A site that mixes aromatic rings, small hydrophobic side chains and polar groups poses a chemical problem: a binder has to cover the greasy patches while leaving no buried polar group without a partner. Here the site is a mostly helical surface on a Vibrio protein, the bacteriophage T5 Orf172 DNA-binding domain-containing protein, and the binder is a nanobody.

Target sequence: MTKESKAEGCIYIILNGTNPNEIKIGLTVDPPQRLKSLFSTSVPAPFIPKKIWYVDDMREAEKIAHCYMDGHRINKKREFFFLVTPSMSHQWAKPDSEMCGFDSADFYIDQYAEVIEEHWSSNGINFKRINVASCFKSKWNN

Starting nanobody: DVQLQASGGGSVQAGGSLRLSCVASQNLLGFFVLGWYRQVPGSQRERVALILNQITSYAGSVEGRFTISRDNAKNSIYLQMNNLKPEDSAVYYCRAANPRDYWGQGTQVTVSS

Structure prediction before any mutation:
């Protein structure tokens, strides 16, 4: 059986700073550098870090997370996902900021995070939540 | 105020099946989270099966044996439980949430060997 080396690293969820219904799920070996790189790109708004995990197999961990979120993918060329799909939000009679705003984004992200962690455990991936503020506090947390 | 009424629990021999039902007092289309949880005395309530928007997820211990479903016309959430094991014995609670969180009263499932 061919052995592939596992690569420890981090999985992150970041929220689009101007669209509270849009997240990116990605991997990095250096969360501070990755976040800085995202601010340096020509994007319309800064990303807000929401969840970060250390994982013992970041490629498989990201694959699992993307698999579960695949039905929410905004564009197949990018790794961005809706928190609430357009089909569901259209079913909400009169959506308000409490259900679709930045304050509610944490609720939706927490639901997905718990499911993703359960599937990581079921697939033998060890993980540990990192406090987002502690991770970025010394360099850019003003 | 949303009320959830759970039913369908009971006693069954290992290997058997049960179907749990949960009827909501309003339509399910306004809820981001629909799900089933279970709790044994002295333990934390644990997640069994969820529908999160378009995503369906199961705890590893029940995957392949349990199926969550919904019937929007009947405002109902179901849990079909097949090949039941004694470790599935618990009180089962349904959940509906849209940042506000609502829980059913629970229905007891007892699986004897």

All structures and outcomes are computed, with each effect judged by how a predicted interface scores, and none is measured. Numbering runs sequentially along each chain and follows no antibody scheme. Each trial mutates the reference, which is the best nanobody so far.

What does V33W do in CDR1?

Prediction: Computed binding goes down sharply. The binder's V33 rests against target F107 and Q111, whereas the tryptophan variant cannot be placed with confidence. An indole ring may be too large for the space that valine fills.

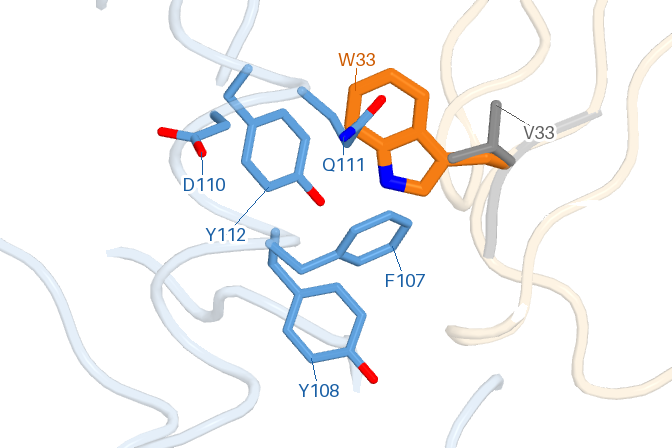
V33W, overlaid on the earlier pose near F107, Y108 and Q111, with the old side chain gray, the new one orange and target residues blue. Throughout, dashed lines are the polar contacts of just the one model drawn; the text follows the consensus of the predictions, so the two can differ.

How does P99G in CDR3 fare?

Prediction: It is inferior by the score. The binder's proline lies against the target's aromatic F107 and Y108, and with glycine the binding position becomes uncertain. Removing the ring probably costs both nonpolar contact and loop stiffness.

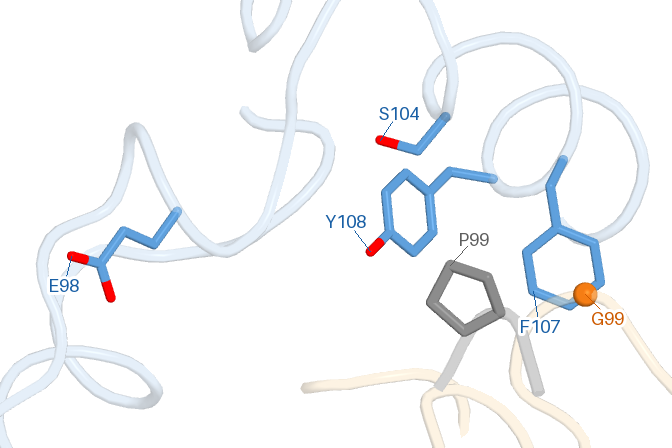
P99G near target F107 and Y108.

What follows from S57I in CDR2?

Prediction: The mutation is expected to reduce affinity greatly. The binder's S57 touches target V115 and hydrogen-bonds to target H119. Isoleucine is bulkier and nonpolar, but no reliable complex emerges to show whether either property is responsible.

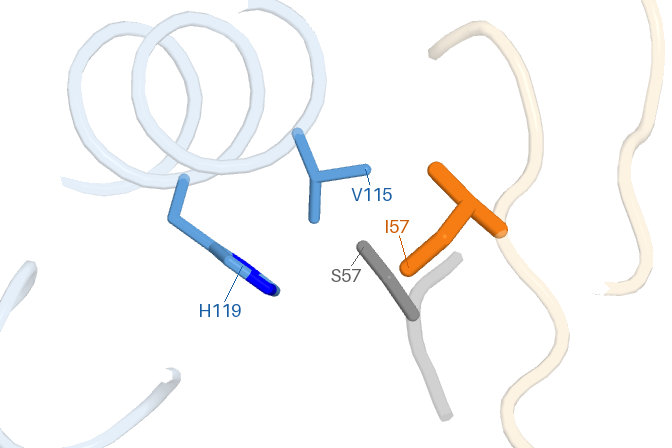
S57I beside target V115 and H119.

What is the effect of N53R, also in CDR2?

Prediction: The predicted effect is strongly negative. The binder's N53 nestles among target H72, T85 and M88, hydrogen-bonding to both the backbone and side chain of T85. The arginine variant has no dependable pose, perhaps because a long cation cannot reproduce these short-range contacts.

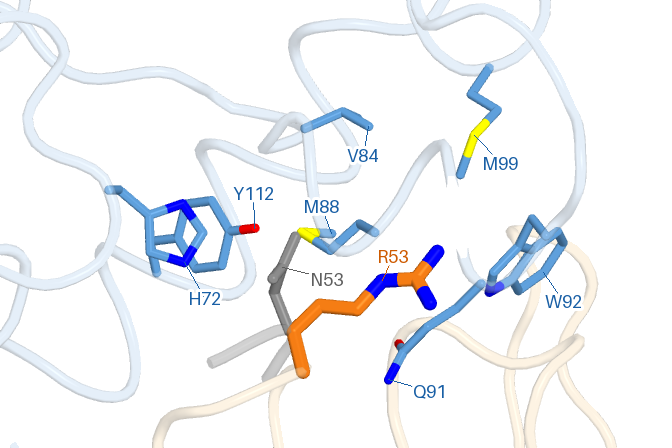
N53R among target H72, V84 and M88.

How does P99W compare with the reference?

Prediction: It is far inferior by the score. Tryptophan could in principle stack on target F107 and Y108, which the proline contacts, yet the modelled complex is unreliable. Taken with the glycine result, this suggests a preference for proline's compact, rigid shape.

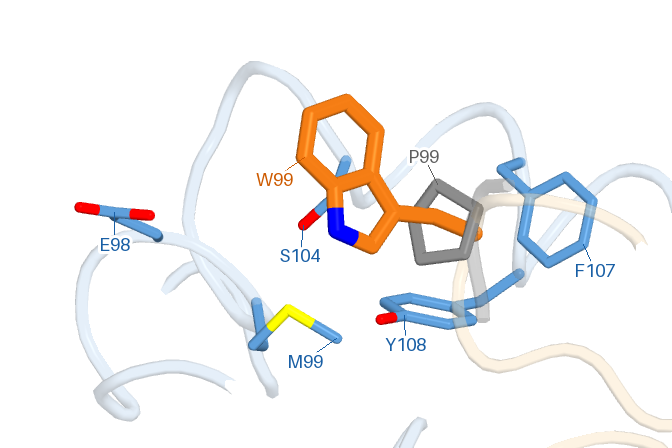
P99W near target F107 and Y108.

What happens with N98G in CDR3?

Prediction: The variant is predicted to bind more weakly. The binder's N98 only grazes target M99 and F107, so lost contact hardly explains why the pose becomes uncertain. Glycine may loosen the loop that presents the binder's P99.

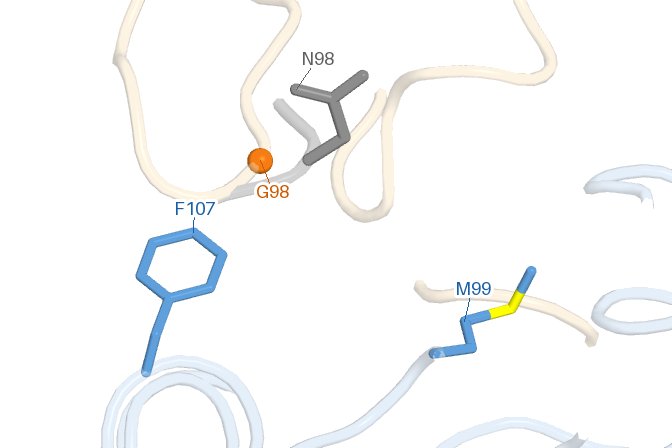
N98G near target M99 and F107.

What does F32Y change in CDR1?

Prediction: Computed binding drops steeply. The binder's F32 is surrounded by target V84, Y108, Q111 and Y112, and the tyrosine variant finds no convincing placement. The added hydroxyl may lack room or a partner in this largely hydrophobic pocket.

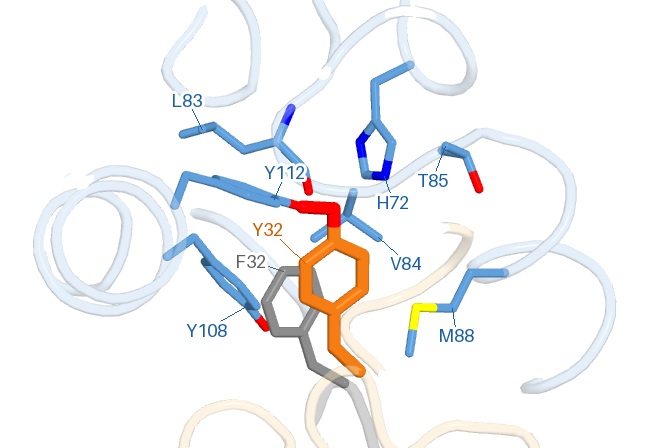
F32Y among target V84, Y108 and Y112.

How does the nanobody respond to S57A?

Prediction: It is expected to bind much more weakly. Alanine removes only the hydroxyl from a serine that meets target V115 and H119, yet the pose becomes doubtful. Excess bulk alone therefore cannot account for this position's sensitivity.

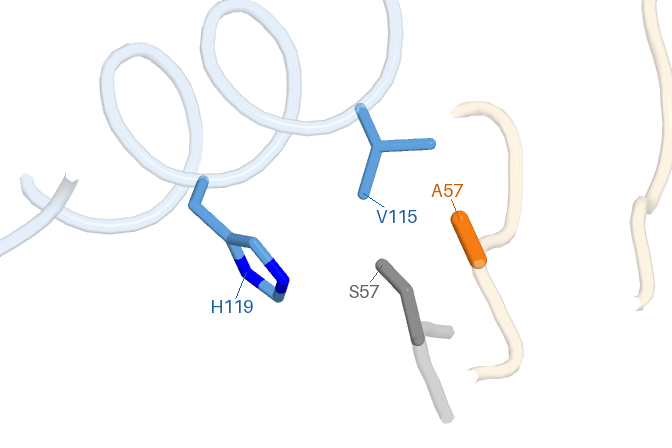
S57A beside target V115 and H119.

What comes of I55P in CDR2?

Prediction: The mutation is expected to enhance affinity. Isoleucine contacts target Y68, M69, H72 and Y112, while proline keeps only Y68 and H72. Elsewhere, the binder's N98 gains a hydrogen bond to target Y108, and its N53 stops packing against target T85. Proline may hold the loop in a favorable shape that outweighs the lost contacts. I55P joins the reference.

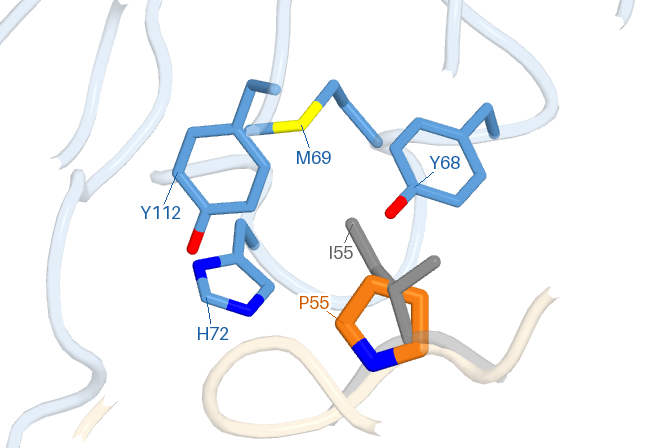
I55P with target Y68, M69, H72 and Y112.

What does Q54G do next to that proline?

Prediction: The score rates it far inferior. In this reference the binder's Q54 merely brushes target G71, H72 and T85, and the glycine variant cannot be positioned reliably. Such light contacts do not explain the loss, though added flexibility in CDR2 might.

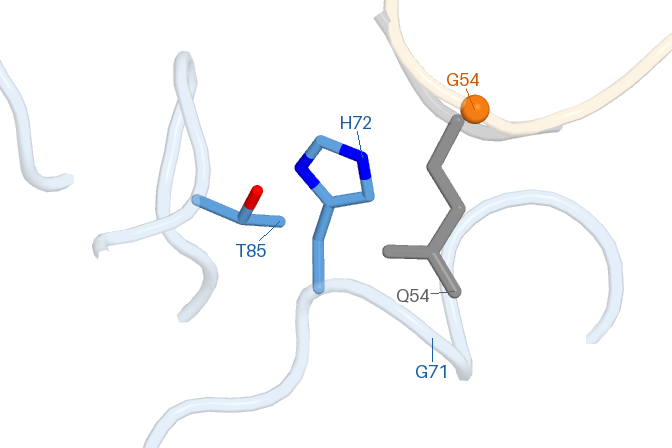
Q54G, overlaid on the earlier pose, near target G71, H72 and T85.

How does S57R fare?

Prediction: Computed binding falls a long way. The binder's S57 now leans on target V115 without its earlier hydrogen bond. Arginine could conceivably reach the target's acidic E114 or E118, but no trustworthy pose supports that pairing.

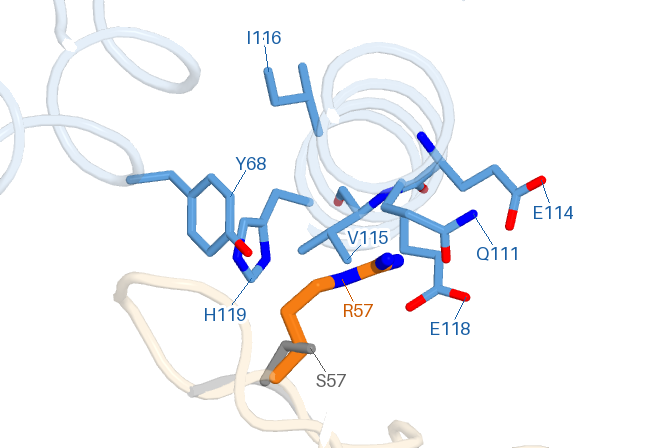
S57R, overlaid on the earlier pose, near target E114, V115, E118 and H119.

What is the effect of T56I in CDR2?

Prediction: The variant is predicted to bind more tightly. Threonine and isoleucine each make only glancing contact with target Y68, so the contacts leave the gain unexplained. Both branch at the beta carbon, and the less polar one may subtly alter the loop. T56I is carried forward alongside I55P.

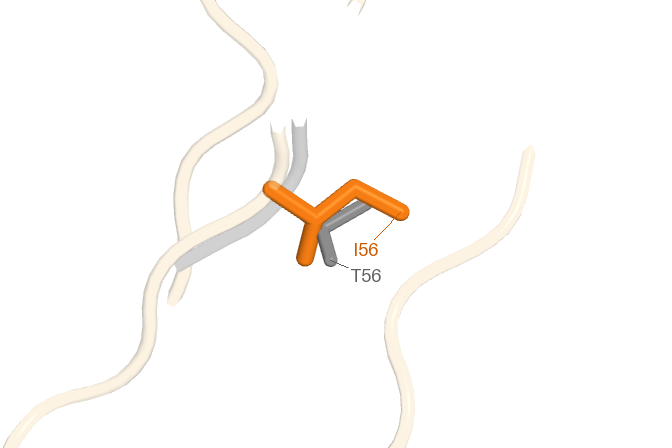
T56I, with no target residue close enough to be drawn.

What happens with S57G?

Prediction: The predicted effect is large and negative. By now the binder's S57 only skims target Y68, V115 and H119, yet removing its side chain leaves the placement uncertain. Serine may matter to the nanobody's local structure more than its contacts suggest.

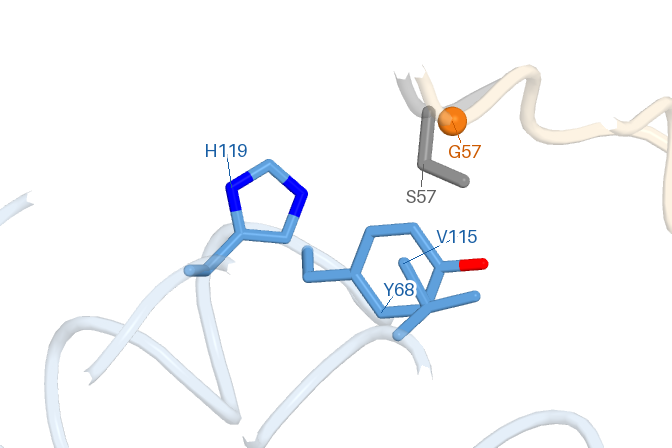
S57G near target Y68, V115 and H119.

What follows from L52Y in CDR2?

Prediction: A large reduction in affinity is expected. The binder's L52 sits against Q111 and Y112 on a target helix, while the tyrosine variant yields no credible arrangement. A longer, flat ring probably fits this spot less well than branched leucine.

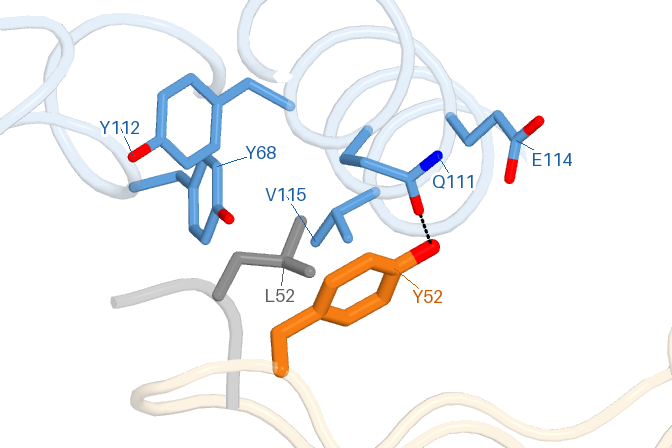
L52Y near target Y68, Q111, Y112 and V115.

How does P55K compare with the reference?

Prediction: It is predicted to bind far more weakly. Lysine keeps contact with target Y68 and hydrogen-bonds to its backbone, but gives up proline's contact with target H72.

The wider interface also shifts. The binder's F32 trades target V84 for M88, its L29 leaves target Q91, and its L52 leaves target Y112. New hydrogen bonds join the binder's G60 backbone to target E118 and its R95 to target Q111. These apparently cannot make up for the disturbed packing and the loss of proline's rigidity.

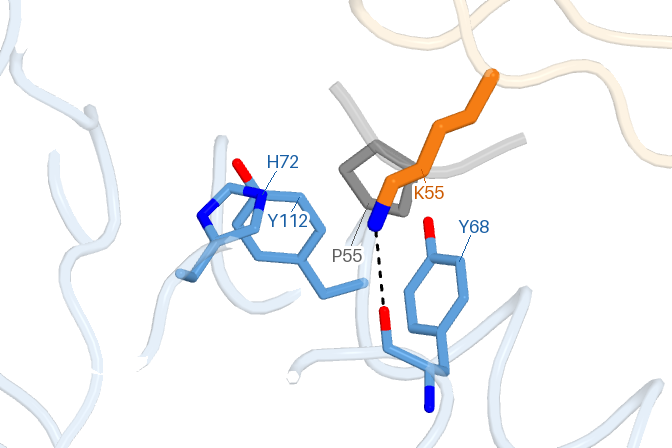
P55K with target Y68, H72 and Y112.

What does S57D do?

Prediction: Computed binding goes down markedly. Aspartate turns serine's faint contacts into packing on target Y68 and V115 and a hydrogen bond to target H119, but it brings a negative charge close to target E118. The binder also loses hydrogen bonds from its L29 backbone to target W92 and from its N53 to target H72, and its F32 leaves target V84. Repulsion may contribute, although it cannot explain the losses with the other replacements for this serine.

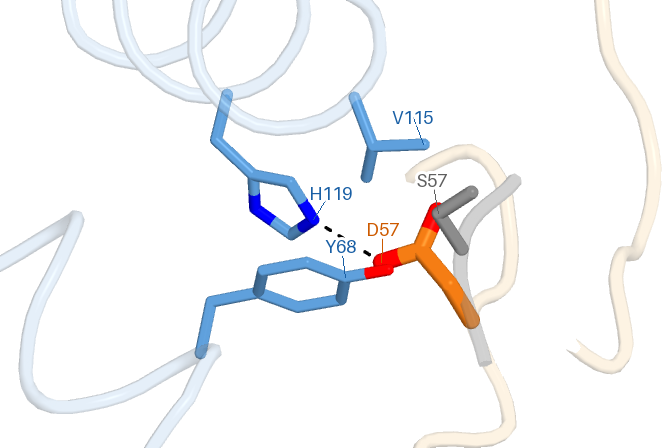
S57D with target Y68, V115 and H119.

What comes of N53G?

Prediction: It is much inferior by the score. In this reference the binder's N53 packs against target H72 and V84 and hydrogen-bonds to H72 and the T85 backbone. Glycine holds no stable contact.

The binder's F32 slips from target V84 to M88 and its A97 gains target F107, while its L29 loses target Q91 and its Q54 loses a hydrogen bond to target T85. The side chain at position 53 seems to anchor CDR2.

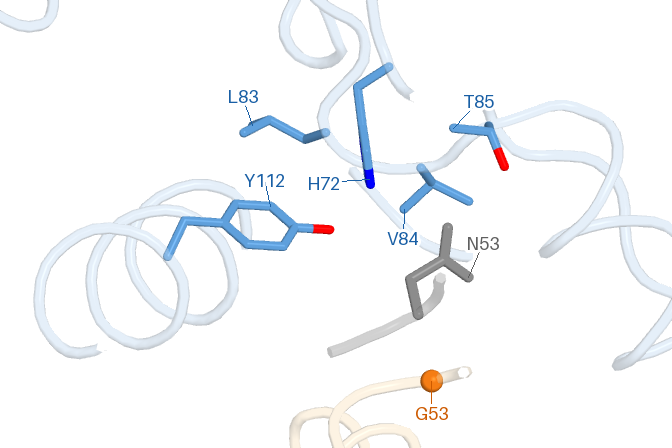
N53G near target H72, V84 and T85.

How does N53D fare?

Prediction: Computed binding goes up. Aspartate keeps asparagine's packing on target H72 and its hydrogen bond to the T85 backbone. It adds a bond to the T85 side chain and packs on T85 and M88. Contact with target V84 and the hydrogen bond to H72 are lost, as is the bond from the binder's Q54 to target T85. A carboxylate of nearly the same size as the amide probably suits the donor groups of T85. N53D is kept.

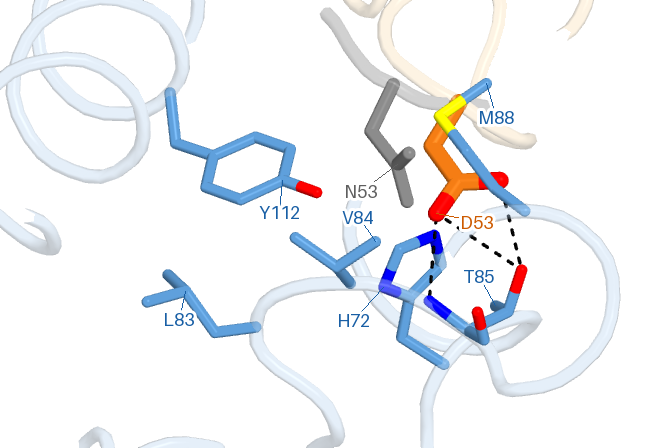
N53D with target H72, V84, T85 and M88.

The best design overall carries N53D/I55P/T56I, all in CDR2. It is far superior to the starting nanobody by the score, and its interface is predicted with confidence.

Final nanobody: DVQLQASGGGSVQAGGSLRLSCVASQNLLGFFVLGWYRQVPGSQRERVALILDQPISYAGSVEGRFTISRDNAKNSIYLQMNNLKPEDSAVYYCRAANPRDYWGQGTQVTVSS

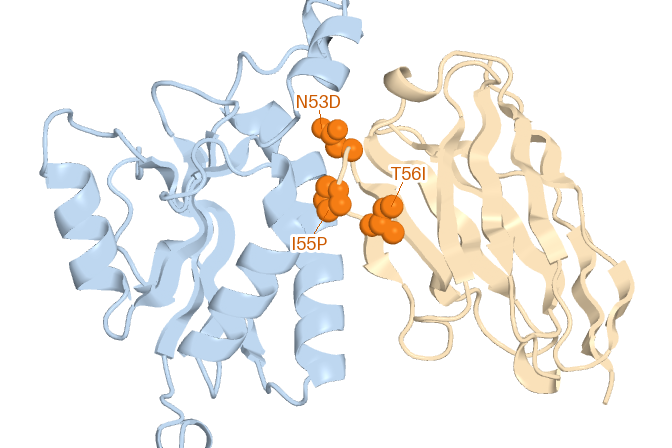
The final complex, with the target pale blue, the binder pale orange and the side chains that differ from the start as orange spheres.

For this target, the predictions favor closely fitted nonpolar side chains at the center. The binder's F32 lies among target V84, W92, F107, Y108, Q111 and Y112, supported by binder V33, L52 and P99 on the same helix. Around them, the binder's L29 meets target Q91 and W92, its N98 hydrogen-bonds to target Y108, and its framework R47 forms a salt bridge with target E118. Neither L29 nor R47 was varied.

In CDR2, the predictions favor a short hydrogen-bond acceptor at 53, with aspartate the best of those tried, facing target T85. They also favor glutamine at 54 beside target H72 and proline at 55 against target Y68 and H72. Isoleucine at 56 and serine at 57 are preferred for reasons the contacts do not settle.

The changes they disfavor are larger aromatics at binder positions 32, 33, 52 and 99, long cations at 53 and 55, glycine at 53, 54, 98 and 99, and every tested replacement of S57, even one that adds contacts.